# Reading a nanobody's interface with RecX

A phenylalanine sits in a loop of RecX, a regulatory protein from Chloroflexota, offering an aromatic ring among helices rich in charged side chains. It belongs to the site our nanobody is designed against.

The target: MNLKDKNTLDKAQSVAMKFINYRLRSEQELRVRLLKDFDEPVIKSTISKMYELKFLDDTRFAKSFTESRINSKPKSMSYIKKELSKKGISKENIDLATKNIDDHKTCHELAAKKSKSLSRLPWVKFQQKMLGYLIRRGFNYSIANSATKKVWEEIQSDF

The starting nanobody: QVQLQESGGGLVQAGGSLRLSCAVSGSISDMNPLDWYRQAPGKQRELVASLLKNGYTDYADSVKGRFTITRDNAKNTVYLQMNSLKPEDTAVYYCHAIRVRTTGPFEVYDYWGQGTQVTVSS

Here is the predicted structure of the unmutated complex.
């Protein structure tokens, strides 16, 4: 490998390392980043080096991404699966990362939090706004409707 | 150049706790990952815990839930909190760090501490 090729590979590895240091990345995310500046042989070598150094692991990425989504801006299992698929995660790793998601629990917790901003509305408007909110986060009607009714009853029973 | 010095090992009864420290003679902000390994008598060195610069942690199955790796960038120190210790945790524990140079040429440097003995009595 001549000095020009070594300098290009060094640059790609430095870009990859900076990209990964910012946050966990999927292999596909890194590939997309490297395509901006580098040709396929350099990208392949760079990705191989990141695996060798254990900085790429799509199983680890999927689990971390799912936990972050549940803890910060809760979404349904199907919504999270779609996001992971867009990140290039295999079906097997998507299923593993999402297997413990409880949409009923997540939806109820989200509805309870949102209800504070809707608490002064009459039931019909409360229901409309809450259902719309929950459905946009990927919960199906049955789960969203159940959480909406449960939270409404909880609000009415608080002292 | 860069030196790693472990401390905090010793003898502890089963069920007890220890906190290992790894003092680094340079900035740990450049290092990724920061690891703890261990080696029991007659066995190969094994990865116990890994901490990535972005905050992600990973643990060997045998210690998951009992051990916690952390870092203090201001003190240039890596910690391993070991709870619910078992006799099978008896080993020499090694601090390990990789420095990756991202300005100029890409270079990877691998640093090991000398180790600290942890002995867990039944």

Nothing here is measured: the structures are predicted, and each mutation's effect is inferred from the modelled interface. Numbering is sequential along each chain. Every variant is made from, and compared with, the best design so far, called the parent.

## V100L

Q: Should we expect V100L to leave binding intact, or change it?

A: Change it, for the worse, the model predicts. V100 in CDR3 rests against the target's helical M17. The leucine variant cannot be docked confidently, so perhaps the longer side chain fits poorly.

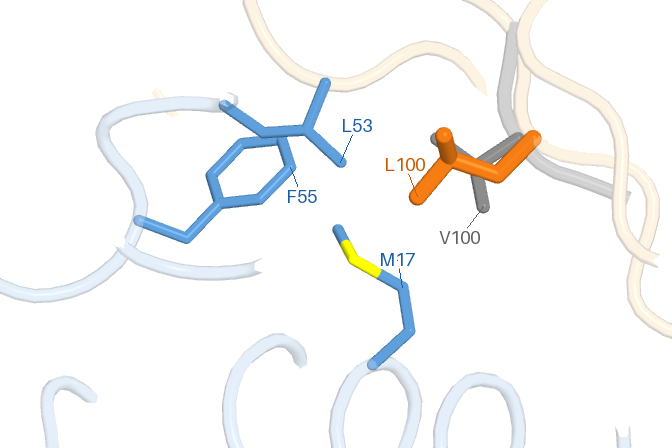
V100L overlaid on the parent's pose near target M17, L53 and F55, with the old side chain gray, the new one orange and the target blue. These views use one predicted model apiece and draw its polar contacts as dashes; some don't hold up in repeat predictions, and the text doesn't count them.

## F106Y

Q: Is F106Y predicted to bind more poorly than the parent?

A: Yes, more poorly. F106 in CDR3 lies across target D10, Q13, S14, M17 and L53. Adding a hydroxyl leaves no reliable pose, suggesting a close fit around the ring.

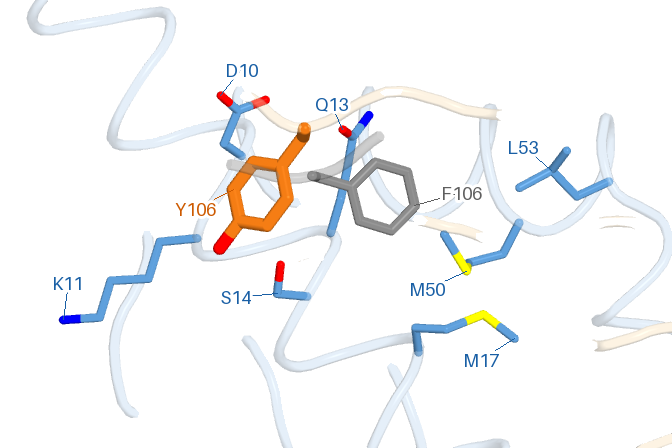
F106Y overlaid on the parent's pose near target D10, Q13, S14, M17 and L53.

## N32D

Q: Would swapping in N32D improve our predicted hit?

A: No, it is a setback. N32 in CDR1 hydrogen-bonds to target N21 and touches F55. Aspartate adds charge and cannot donate a side-chain hydrogen bond, which may explain why its placement is uncertain.

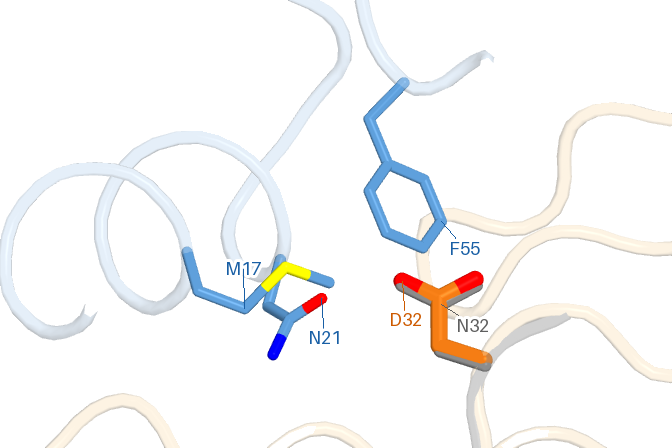
N32D overlaid on the parent's pose near target M17, N21 and F55.

## N54D

Q: Up, down or flat: predicted binding after N54D?

A: Down. N54 in CDR2 hydrogen-bonds to the backbone of target I20 and meets R23 and L24. Despite the nearby arginine, aspartate yields no convincing complex; its charge may be costly to bury.

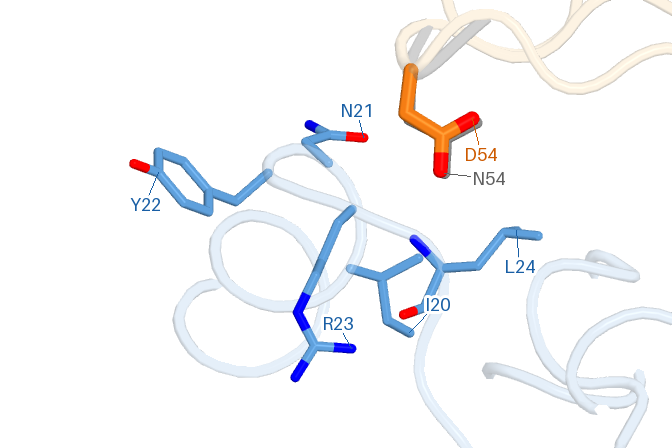
N54D overlaid on the parent's pose near target I20, R23 and L24.

## N54A

Q: How does N54A affect modelled binding?

A: Very favourably, and this variant becomes the parent. Alanine gives up the hydrogen bond to target I20 and the L24 contact, keeping only R23. Contacts alone do not explain the gain, though a nonpolar group may be easier to bury here.

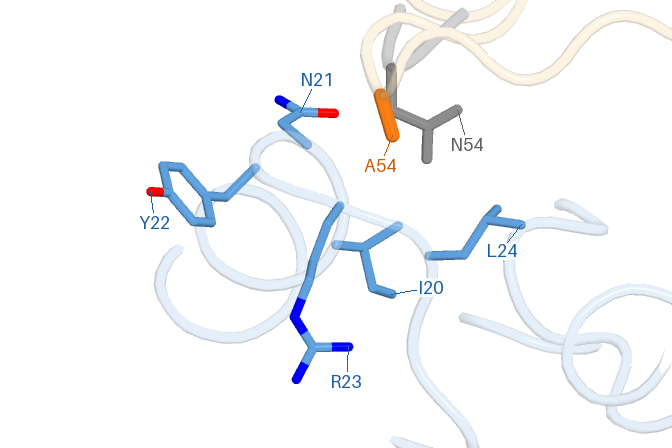
N54A beside target I20, R23 and L24.

## K53N

Q: Should we expect K53N to change binding?

A: Yes, the prediction worsens. In CDR2, asparagine keeps K53's contact with target N21 and adds a hydrogen bond to the I20 backbone. However, the binder's N32 loses touch with target F55, which may outweigh the new bond.

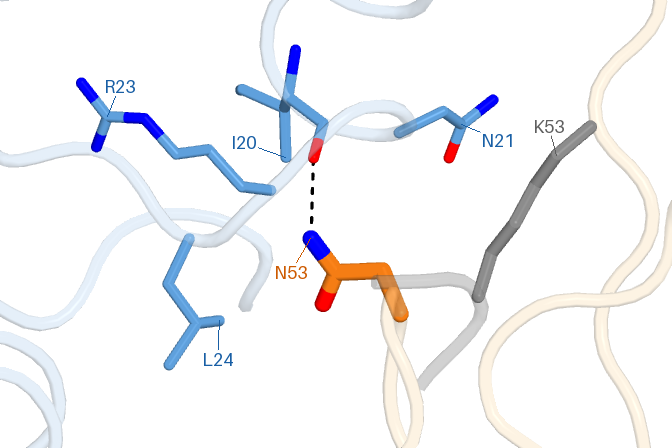
K53N beside target I20 and N21.

## F106L

Q: Is F106L a poorer binder than the parent in the model?

A: Yes, much poorer. F106 now meets target D10, Q13, S14, K49 and L53, with a backbone hydrogen bond to D10. Leucine is hydrophobic but lacks the broad ring, and no dependable pose emerges.

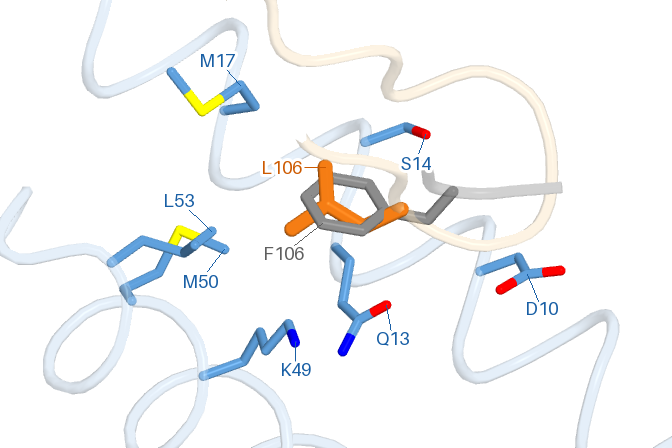
F106L overlaid on the parent's pose near target D10, Q13, S14, K49 and L53.

## N32S/L52H/P105L

Q: Would N32S/L52H/P105L improve our predicted hit?

A: No, it is a large setback. The parent's N32 engages target M17, N21 and F55, L52 in CDR2 meets R60, and P105 in CDR3 grazes D10. The variant has no trustworthy placement, and no single mutation can be blamed.

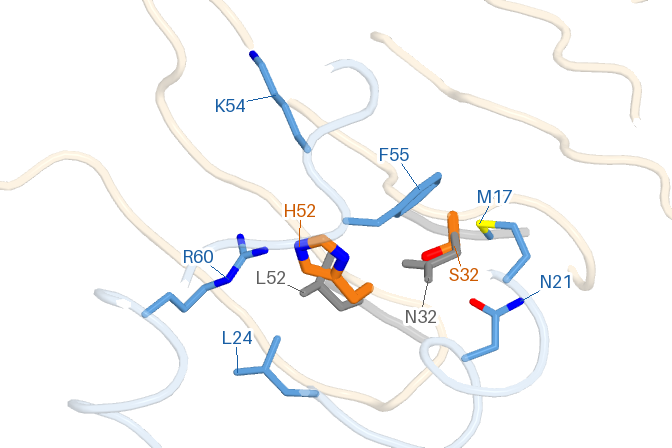
N32S and L52H near target M17, N21, F55 and R60.

## F106M

Q: Up, down or flat: predicted binding after F106M?

A: Sharply down. Flexible methionine replaces the ring lying between target D10 and L53, and the model cannot settle on a complex. Hydrophobicity alone seems insufficient.

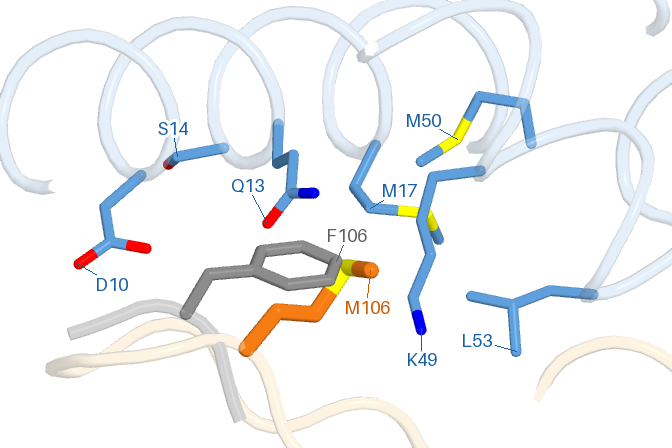
F106M near target D10, Q13, S14 and L53.

## A54V

Q: What does A54V do to modelled binding?

A: It improves it, giving a new parent. Alanine touches only target R23, while valine also reaches N21 and L24. The added nonpolar packing plausibly outweighs the contact that binder F106 loses with target S14.

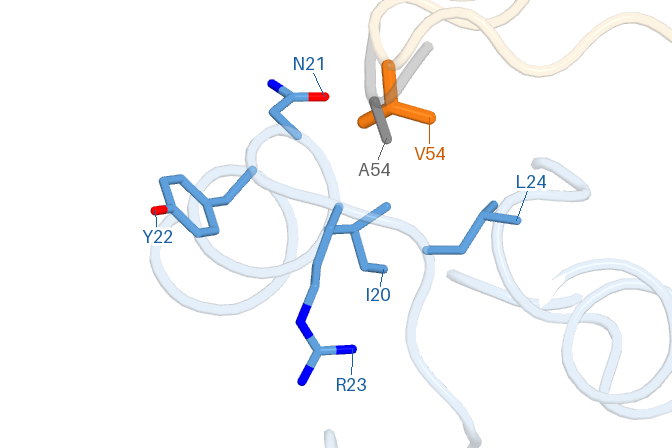
A54V beside target N21, R23 and L24.

## Y56L/T102K/G104S

Q: Should we expect Y56L/T102K/G104S to leave binding intact?

A: No, it is predicted to be much worse. Y56 in CDR2 covers target L24, R60 and S64. In CDR3, T102 meets S14 and M17 of the target, its backbone hydrogen-bonding to S14, while G104 brushes D10. The variant's pose is unresolved, and the three effects cannot be separated.

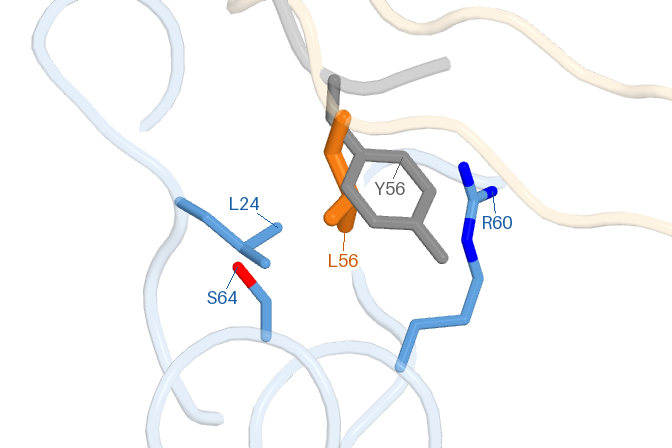
Y56L near target L24, R60 and S64.

## P33R/L52Y/V54A

Q: Is P33R/L52Y/V54A predicted to be a poorer binder than the parent?

A: No, a better one, and all three mutations carry forward. R33 in CDR1 keeps proline's contact with target F55 and adds a hydrogen bond to the L53 backbone. Where leucine only touched target R60, Y52 also packs against F55 and hydrogen-bonds to R60 and the K54 backbone. A54 retreats to target R23 alone.

Elsewhere, binder I98 reaches target F55, and binder D58 meets R60 but approaches the like-charged D57. Binder Y56 loses target S64, and F106 loses M17 and its hydrogen bond to D10. Tighter engagement around F55 may drive the gain, but the mutations share the credit.

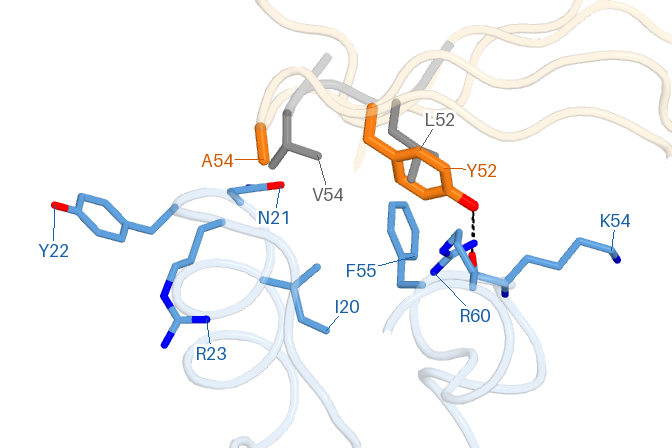
L52Y and V54A near target R23, K54, F55 and R60.

## G104S

Q: Would G104S alone improve our predicted hit?

A: No, it is a major setback. Glycine skims target S14, serine skims D10 instead, and binder F106 loses target M50. Such small contact changes explain little; CDR3 may need glycine's backbone freedom.

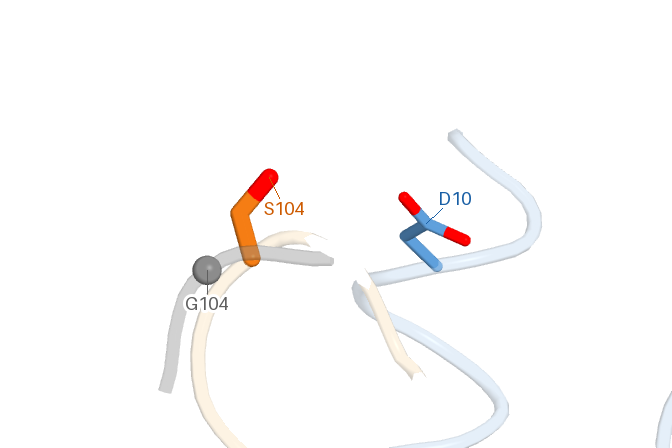
G104S beside target D10.

## F106P

Q: Up, down or flat: predicted binding after F106P?

A: Far down. In this parent, F106 spans target D10, Q13, S14, M50 and L53. Proline removes the aromatic ring and constrains the backbone, and either could account for the lack of a credible pose.

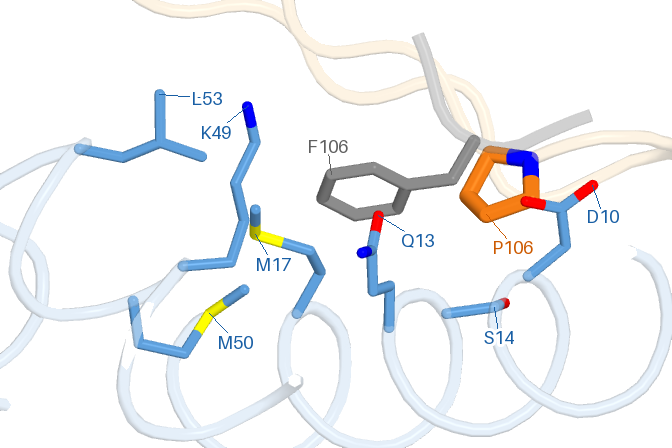
F106P near target D10, Q13, S14, M50 and L53.

## V100I/T102S/F106Y

Q: How does V100I/T102S/F106Y affect modelled binding?

A: Very unfavourably. The parent's V100 touches target M17 and F55, while T102 lies along S14, M17 and K18. These conservative CDR3 changes leave the docking uncertain. F106Y hurt on its own earlier, but the other two may contribute.

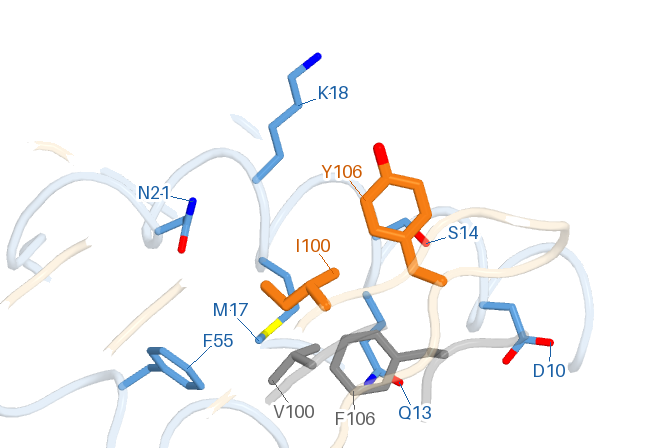
V100I and F106Y near target D10, S14, M17 and F55.

## R33Q

Q: Should we expect R33Q to change binding?

A: Yes, the model finds it much worse. Glutamine still touches target F55 but loses the hydrogen bond to the L53 backbone. Binder Y52 also loses its bond to target K54, and I98 leaves F55. The like-charge pairing of binder D58 and target D57 disappears, without rescuing the variant. Arginine's reach seems to hold this cluster together.

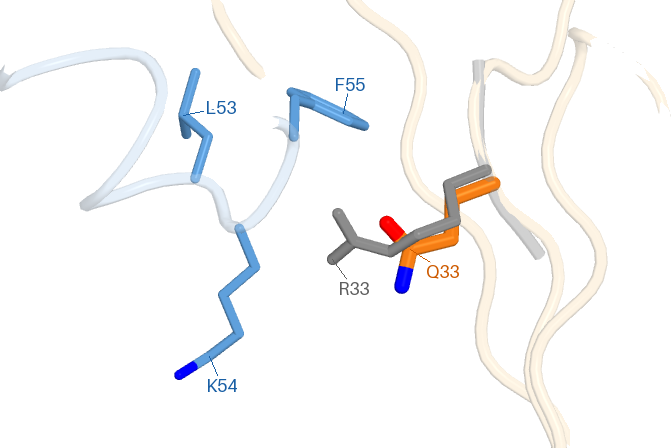
R33Q beside target L53, K54 and F55.

## Y56V

Q: Is Y56V predicted to bind more poorly than the parent?

A: No, about equally, so the parent stays. Valine keeps target L24 but loses R60, while binder Y52 gains L24. The ring at 56 appears dispensable, perhaps because Y52 already engages that arginine.

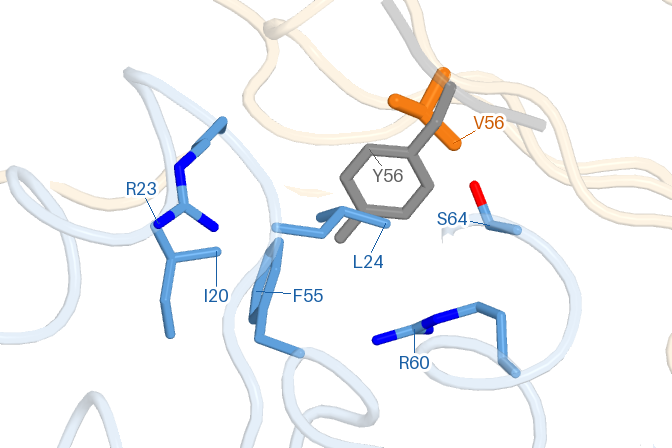
Y56V near target L24 and R60.

## A54M

Q: Would A54M improve our predicted hit?

A: No, it is a lateral move, and alanine stays. Methionine adds target I20 and N21 to the R23 contact, while binder D58 moves away from target D57 and R60. There seems to be room here, but filling it does not always pay.

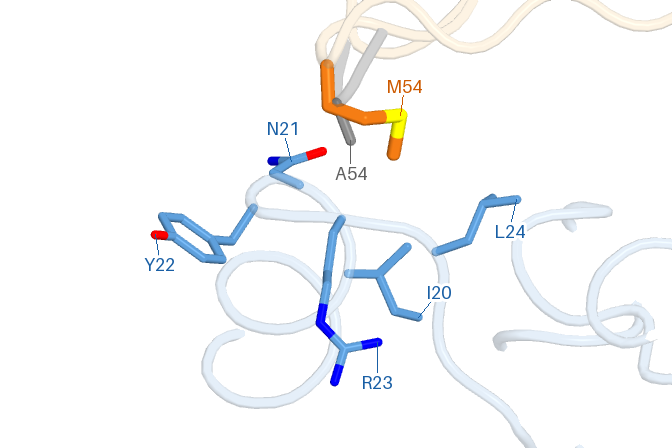
A54M beside target I20, N21 and R23.

## What RecX wants from a binder

The best design carries P33R/L52Y/N54A. It is predicted to bind far better than the start, with moderate confidence in its interface.

Its sequence: QVQLQESGGGLVQAGGSLRLSCAVSGSISDMNRLDWYRQAPGKQRELVASLYKAGYTDYADSVKGRFTITRDNAKNTVYLQMNSLKPEDTAVYYCHAIRVRTTGPFEVYDYWGQGTQVTVSS

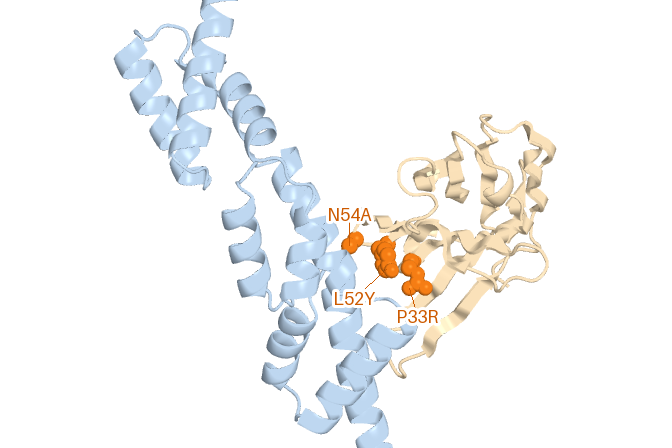
The final complex, with the target pale blue, the binder pale orange and side chains that differ from the start as orange spheres.

The predictions favour surrounding target F55 with binder N32, R33, Y52, I98 and V100, while hydrogen-bonding to the neighbouring backbone. That calls for a long arginine at 33 and a neutral amide at 32, which bonds to target N21. Tyrosine at 52 supplies both a ring and hydrogen bonds, though it is never tested alone.

In CDR3, they favour phenylalanine at 106 against the target's helices, compact valine at 100 and glycine at 104. In CDR2, they favour keeping K53 and making 54 nonpolar: valine beats alanine in one parent, and methionine matches it in another. Position 56 accepts tyrosine or valine.

The changes to avoid, by these predictions, are aspartate at 32 or 54, glutamine at 33, leucine at 100, serine at 104, and every tested replacement for F106.